# Designing a minibinder against a DUF3225 domain-containing protein

The binder covered one face of a helix near the start of the target, together with the loop leading into it and a neighbouring stretch of strand and loop. This surface mixed small alanine, valine and threonine side chains with several charged ones. The target was a DUF3225 domain-containing protein from Micromonosporaceae, and the binder was a helical protein of 79 residues.

Target sequence: MEIDRADVVAEVTTAFAGYEQALVDGDAERICGYFWDSDRTVRFGLADHQYGLEEQRKWRAAQPPLPPGRRLVDPVITTFGLDLAVVTTRFGYVGTAATGRQTQTWVRLPVGWRIVTAHVSEPLPAAPEV

Starting binder: GELRPLTQEEMRREIERLHAKDPERYPPPENLEEFLRVFEAFKAAIAEDREIPTDPATIAVYFEMYRSGRLAELLERLR

All structures were computed, and every statement about binding is a prediction from a modelled interface rather than a measurement.

Each mutant was made from, and compared with, the best design so far, called the template. The starting binder was the first template. Target residues are marked as such, and all others belong to the binder.

## R25E and I46F

Combining R25E in a loop with I46F in helix 2 greatly reduced predicted binding. R25 had only grazed target R70, whereas E25 lay against target R71, which also gained a salt bridge from D22. F46 kept the isoleucine's contacts with target A6 and D7 and added target A10. These gains did not explain the loss, and neither edit was tested alone.

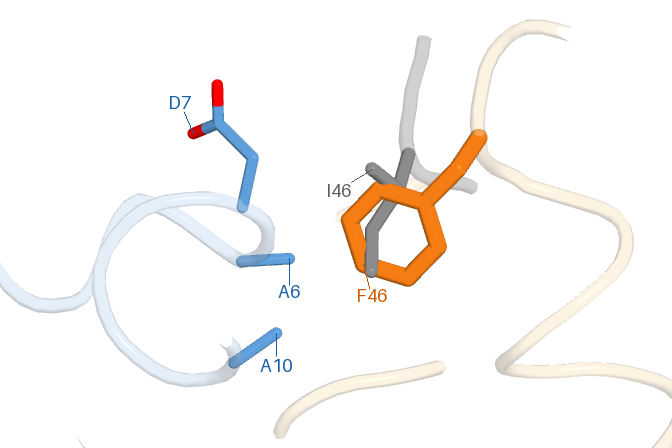
I46F beside target A6, D7 and A10, with the old side chain in gray, the new one in orange and target residues in blue. Throughout, dashed lines are the polar contacts of just the one model drawn; a bond that most other predictions lack is treated as absent in the text.

## A57K

With A57K in helix 3, predicted binding was much weaker. Alanine had sat against target A17 and Q21, and lysine kept both while reaching target E20. A nearby opposite charge might seem helpful, but a long, charged side chain was probably costly where the two helices came close.

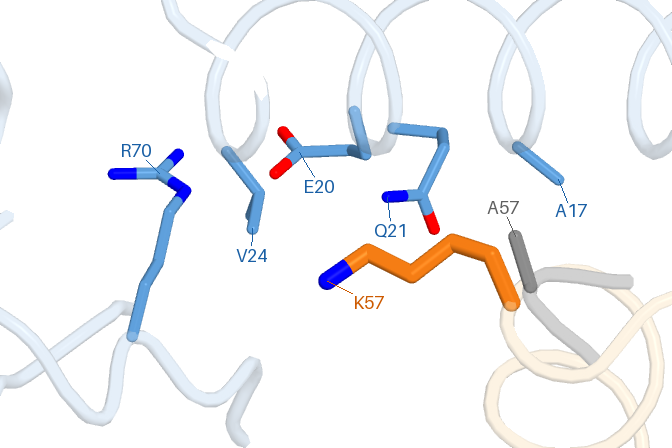
A57K with target A17, E20, Q21 and V24.

## Y62L

The predicted effect of Y62L in helix 3 was strongly negative. Leucine touched target T13, as tyrosine had. Elsewhere, F42 moved from target A6 to target V9, and R50 came near the like charge of target R108. The aromatic ring may have supported the surrounding interface in a way the smaller leucine could not.

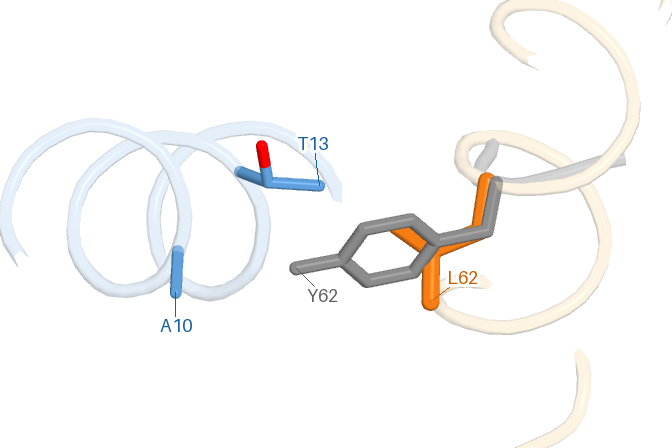
Y62L next to target A10 and T13.

## R70I

R70I in helix 4 sharply reduced predicted binding. Arginine had rested on target V76, but the mutant could not be placed reliably, so its contacts were unknown. Although isoleucine suits a valine neighbour in principle, this position may have needed more reach or a polar tip.

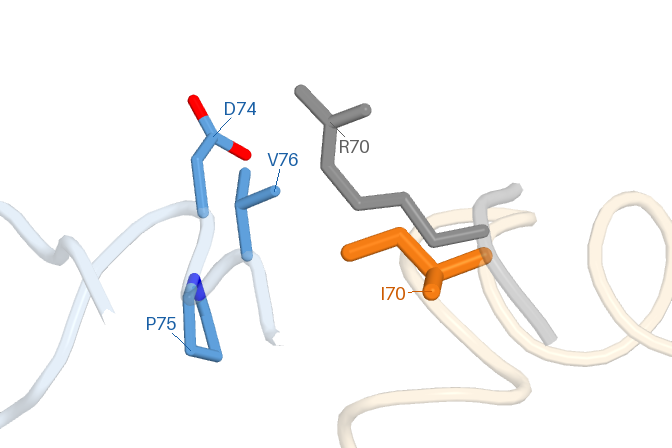
R70I laid onto the template's pose, with target D74, P75 and V76.

## R50W

Predicted binding was weaker after the loop edit R50W. Arginine had formed a salt bridge with target E11, while tryptophan lay across target A10 and E11. The bulky ring's packing apparently did not repay the lost charge pairing.

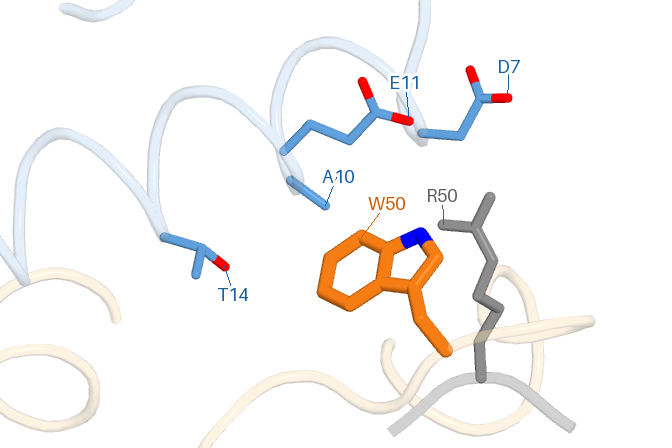
R50W near target D7, A10, E11 and T14, with the old binder laid onto the new pose.

## M65Q

M65Q in helix 3 had a negative predicted effect. Methionine had brushed target V9, T13, P75 and I77. Glutamine kept these light contacts except for target V9, and R50 gained contact with target D7. A polar amide was probably a poorer match for this largely nonpolar patch.

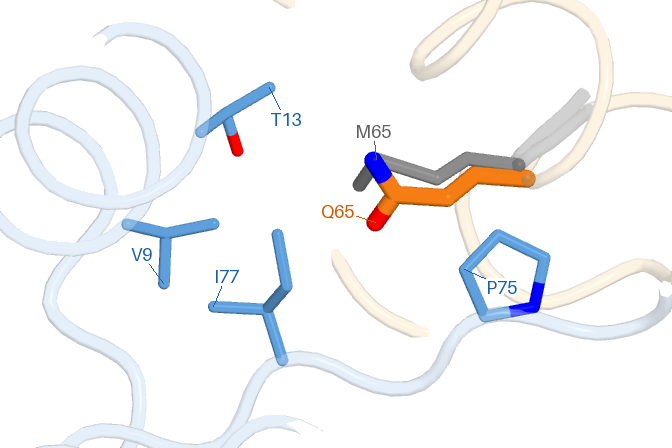
M65Q among target V9, T13, P75 and I77.

## Y26F

The loop edit Y26F improved predicted binding, and this mutant became the template. Neither ring made steady contact with the target. Elsewhere, however, R50 gained a salt bridge with target D7, while target D74 gained a contact from S68 and a salt bridge from binder R70. Removing the hydroxyl seems to have acted indirectly, perhaps by changing how the loop settled within the binder.

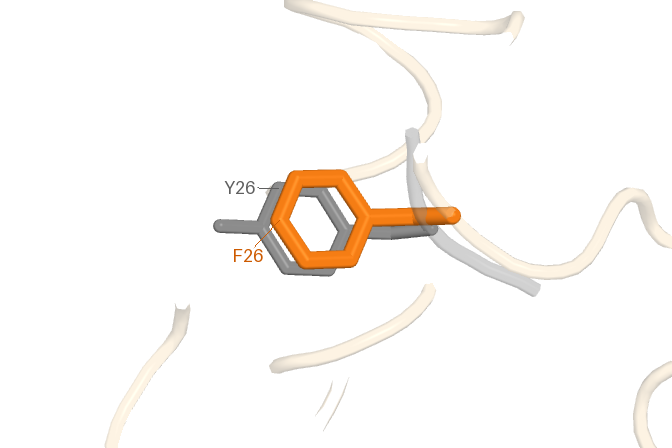
Y26F, with no target residue close enough to be drawn.

## R25K, F26Y, F42L and E64F

Together, R25K, F26Y, F42L and E64F made predicted binding far weaker. In the template, loop residue R25 had skimmed target Q21 and R70, F42 in helix 2 had met target A6, and E64 in helix 3 had lain against target L72 and P75. The mutant had no dependable pose. Reversing Y26F may have contributed, but its share could not be separated from the others.

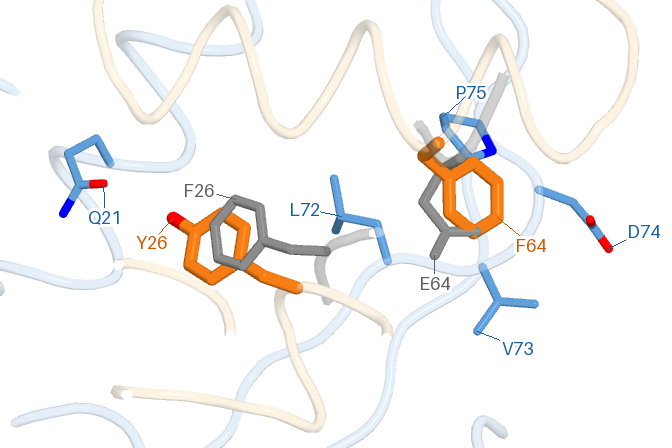
E64F and F26Y, with target Q21, L72, V73, D74 and P75.

## D49E

D49E in helix 2 left predicted binding essentially unchanged, so the template was kept. Aspartate had made no lasting target contact, whereas the longer glutamate reached target D7, and A57 lost contact with target Q21. A new contact between two acidic side chains would be expected to offer little.

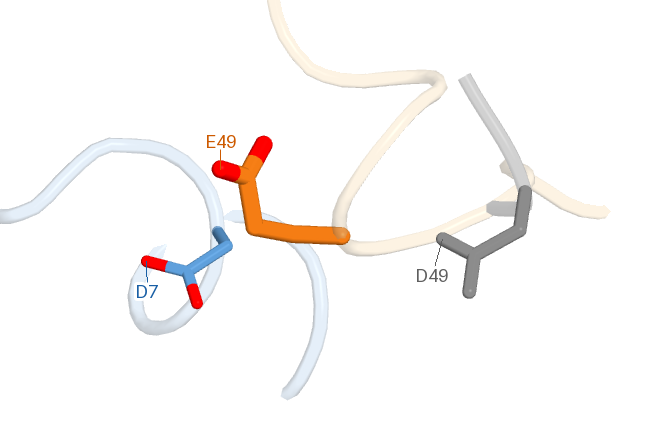
D49E beside target D7, with the old binder laid onto the new pose.

## L74A

Predicted binding was greatly reduced by L74A in helix 4. Leucine had reached target D4 and V9, while alanine held no steady contact. The salt bridge from R50 to target D7 also disappeared, as did the contacts of S68 and R70 with target D74. Leucine's nonpolar bulk probably helped seat the wider interface.

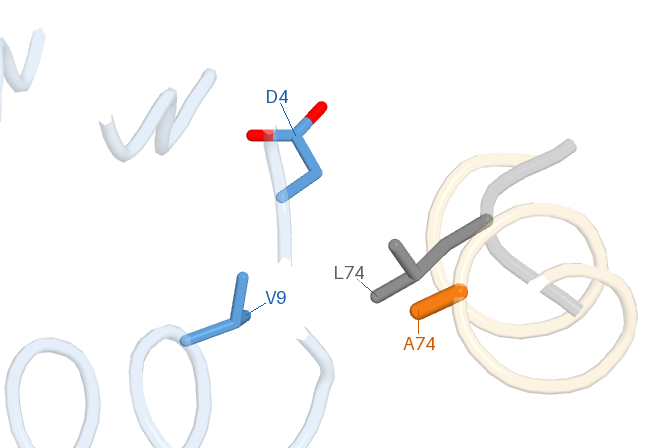
L74A with target D4 and V9.

## V61K

V61K in helix 3 had a strongly negative predicted effect. Valine had nestled against target T13, F16 and A17, and no reliable arrangement emerged for the mutant. Lysine would probably have had to bury its charge in a mostly nonpolar site suited to a compact side chain.

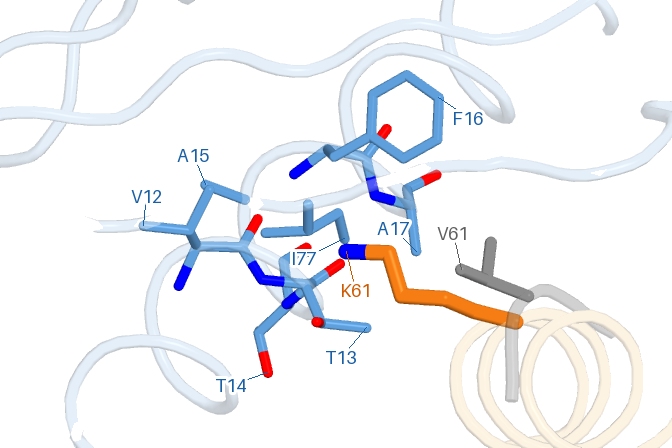
V61K laid onto the template's pose, with target T13, F16, A17 and their neighbours.

## I46N, T58V, V61I and Y62T

The mutant carrying I46N in helix 2 and T58V, V61I and Y62T in helix 3 showed much weaker predicted binding. I46 had contacted target A6 and D7, and T58 had grazed target A17. V61 had covered target T13, F16 and A17, with Y62 also on target T13. The new pose was too uncertain to interpret. Reshaping so much of the face against the target helix may have spoiled the fit, but no single edit could be blamed.

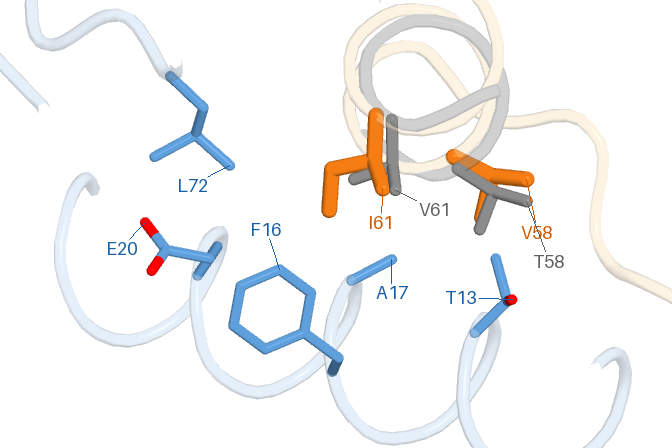
V61I and T58V near target T13, F16, A17 and E20.

## E64F

On its own, E64F in helix 3 reduced predicted binding by a large margin. Glutamate had lain on target L72 and P75, whereas phenylalanine met target V73, D74 and P75. S68 and R70 lost their contacts with target D74, and A57 lost target Q21. The ring may have displaced the polar partners of that aspartate without offering a substitute.

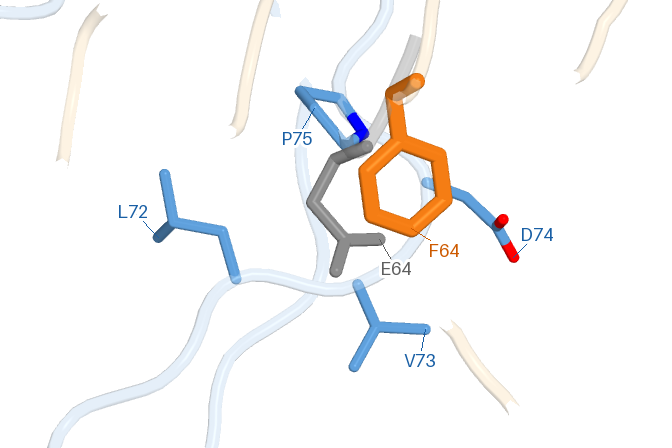
E64F alongside target L72, V73, D74 and P75.

## R25E, F42M, R77I and L78F

Predicted binding was far weaker with R25E, F42M, R77I and L78F combined. Loop residue R25 had lightly touched target Q21 and R70. F42 in helix 2 and L78 in helix 4 had both met target A6, and R77 had formed a salt bridge with target D4. The mutant could not be positioned with confidence. Lost charge pairing and altered packing around target A6 were both plausible causes.

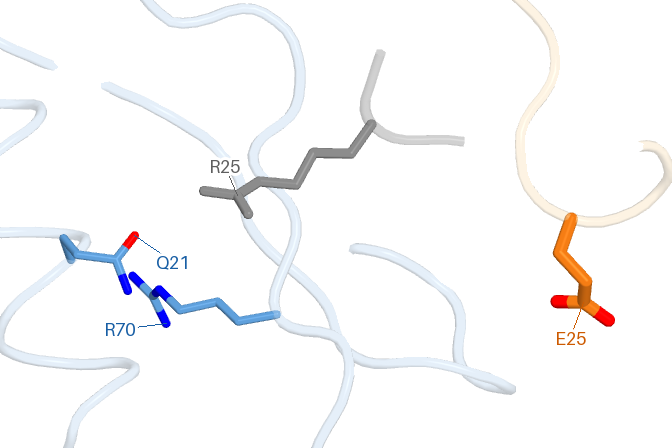
R25E laid onto the template's pose, with target Q21 and R70.

## A57K on the Y26F template

Repeating A57K on the template carrying Y26F gave a strongly negative predicted effect. Lysine again added target E20 to alanine's contacts with target A17 and Q21, and this time binder R70 lost its salt bridge with target D74. The same outcome in two backgrounds supported the inference that this helix 3 position suited a small side chain.

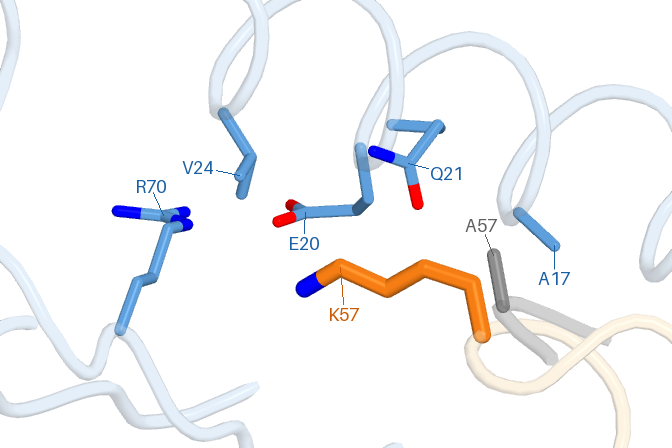
A57K near target A17, E20, Q21 and V24.

## R50H and Y62I

Pairing R50H in a loop with Y62I in helix 3 greatly weakened predicted binding. R50 had formed salt bridges with target D7 and E11, and Y62 had rested on target T13, but neither replacement held a steady contact. The binder shifted: F42 and I46 left target A6, and E24 lost its salt bridge with target R71. New contacts from F42 to target T13, and from D55 and the A57 backbone to target Q21, apparently did not compensate. Either edit could have driven the shift.

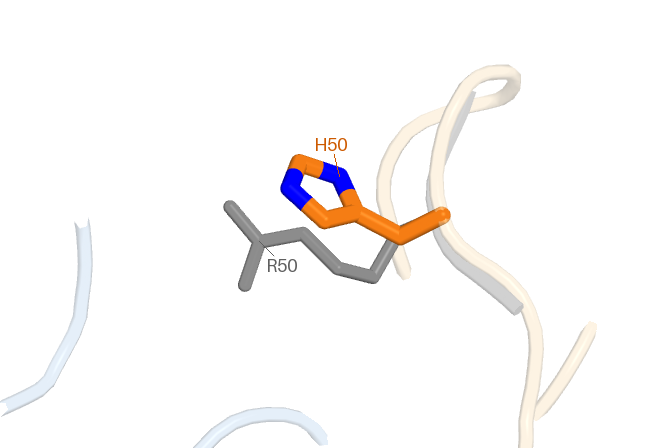
R50H with the old binder laid onto the new pose and no target residue close enough to be drawn.

## P53S and R70Y

P53S in a loop and R70Y in helix 4 together gave stronger predicted binding, and both entered the template. Serine kept proline's contact with target T14. Tyrosine stayed on target V76 and exchanged the salt bridge with target D74 for a hydrogen bond to the backbone of target I77. Meanwhile, E24 lost its salt bridge with target R71, and L74 lost target V9. Unlike isoleucine, tyrosine offered both reach and a polar tip, which may have helped, although neither edit was isolated.

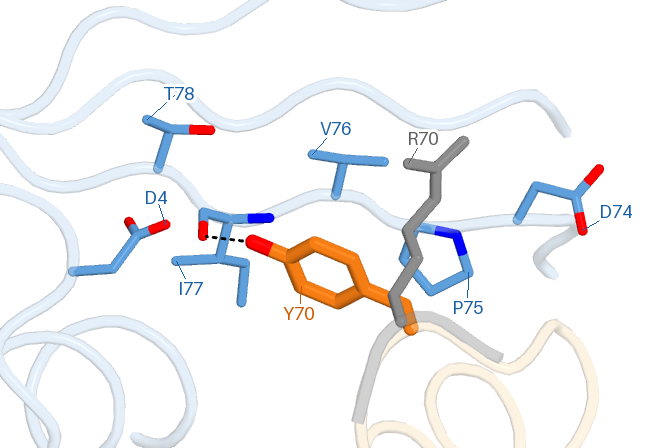
R70Y with target D74, P75, V76 and I77.

## E40Q, R50Y, S53P and Y70R

The predicted effect of E40Q, R50Y, S53P and Y70R was positive, and this mutant became the template. Position 40 in helix 2 had no steady target contact before or after. In the loop, Y50 gave up arginine's salt bridges with target D7 and E11, but lay along target D7, A10 and E11 and hydrogen-bonded to target T14. The restored P53 and R70 still touched target T14 and V76 respectively, though the bond to target I77 was gone.

Elsewhere, I46 lost contact with target D7, and D49 met that residue despite their like charges. L74 traded target D4 for target V9. Tyrosine's hydrogen bond, absent with tryptophan, offered a plausible reason for the gain, but the credit belonged to the edits as a group.

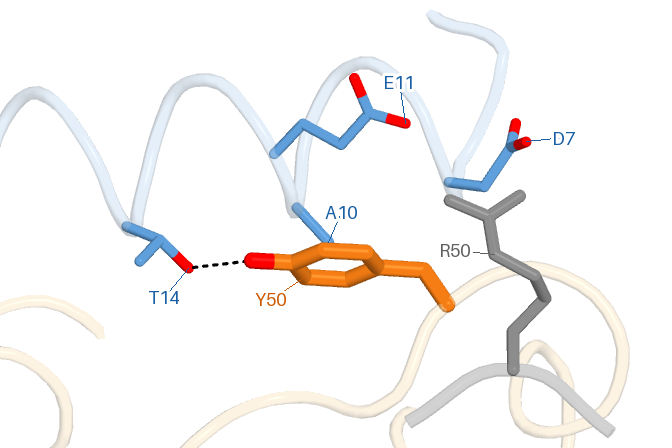
R50Y beside target D7, A10, E11 and T14.

## The resulting design

The last mutant was the best overall, with far stronger predicted binding than the starting binder and a confidently modelled interface. Because positions 53 and 70 had reverted, its net edits were Y26F, E40Q and R50Y.

Final binder: GELRPLTQEEMRREIERLHAKDPERFPPPENLEEFLRVFQAFKAAIAEDYEIPTDPATIAVYFEMYRSGRLAELLERLR

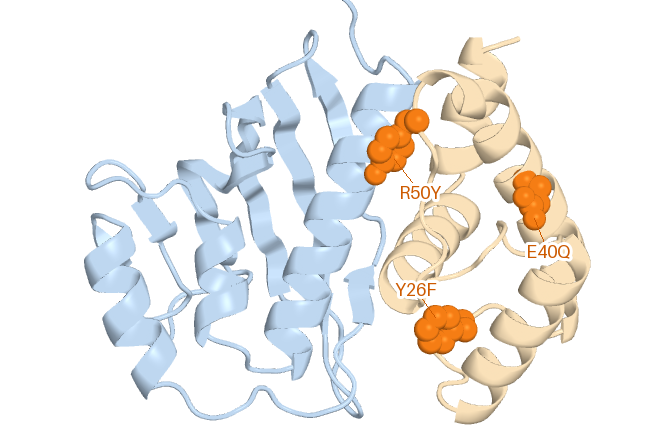
The whole final complex, with the target in pale blue, the binder in pale orange and side chains that differ from the start as orange spheres.

## What this target wants from a binder

The predictions favored close, largely nonpolar packing along the target helix. F42, I46 and L78 gathered around target A6, while I52 and P53 covered target A10 and T14. Single edits gave the clearest support for a small residue at 57, a compact nonpolar one at 61, an aromatic ring at 62, methionine over glutamine at 65 and leucine's bulk at 74.

At positions 50 and 70, the favored designs carried arginine or tyrosine, both able to combine packing with a polar bond. Glutamate was preferred to phenylalanine at 64, beside target L72 and P75, and phenylalanine to tyrosine at 26, away from direct contact.

The predictions argued against lysine at 57 or 61, smaller side chains at 62 or 74, tryptophan at 50 and isoleucine at 70. They also gave no reason to pursue extra contacts for their own sake, favoring side chains whose size and polarity suited the local surface.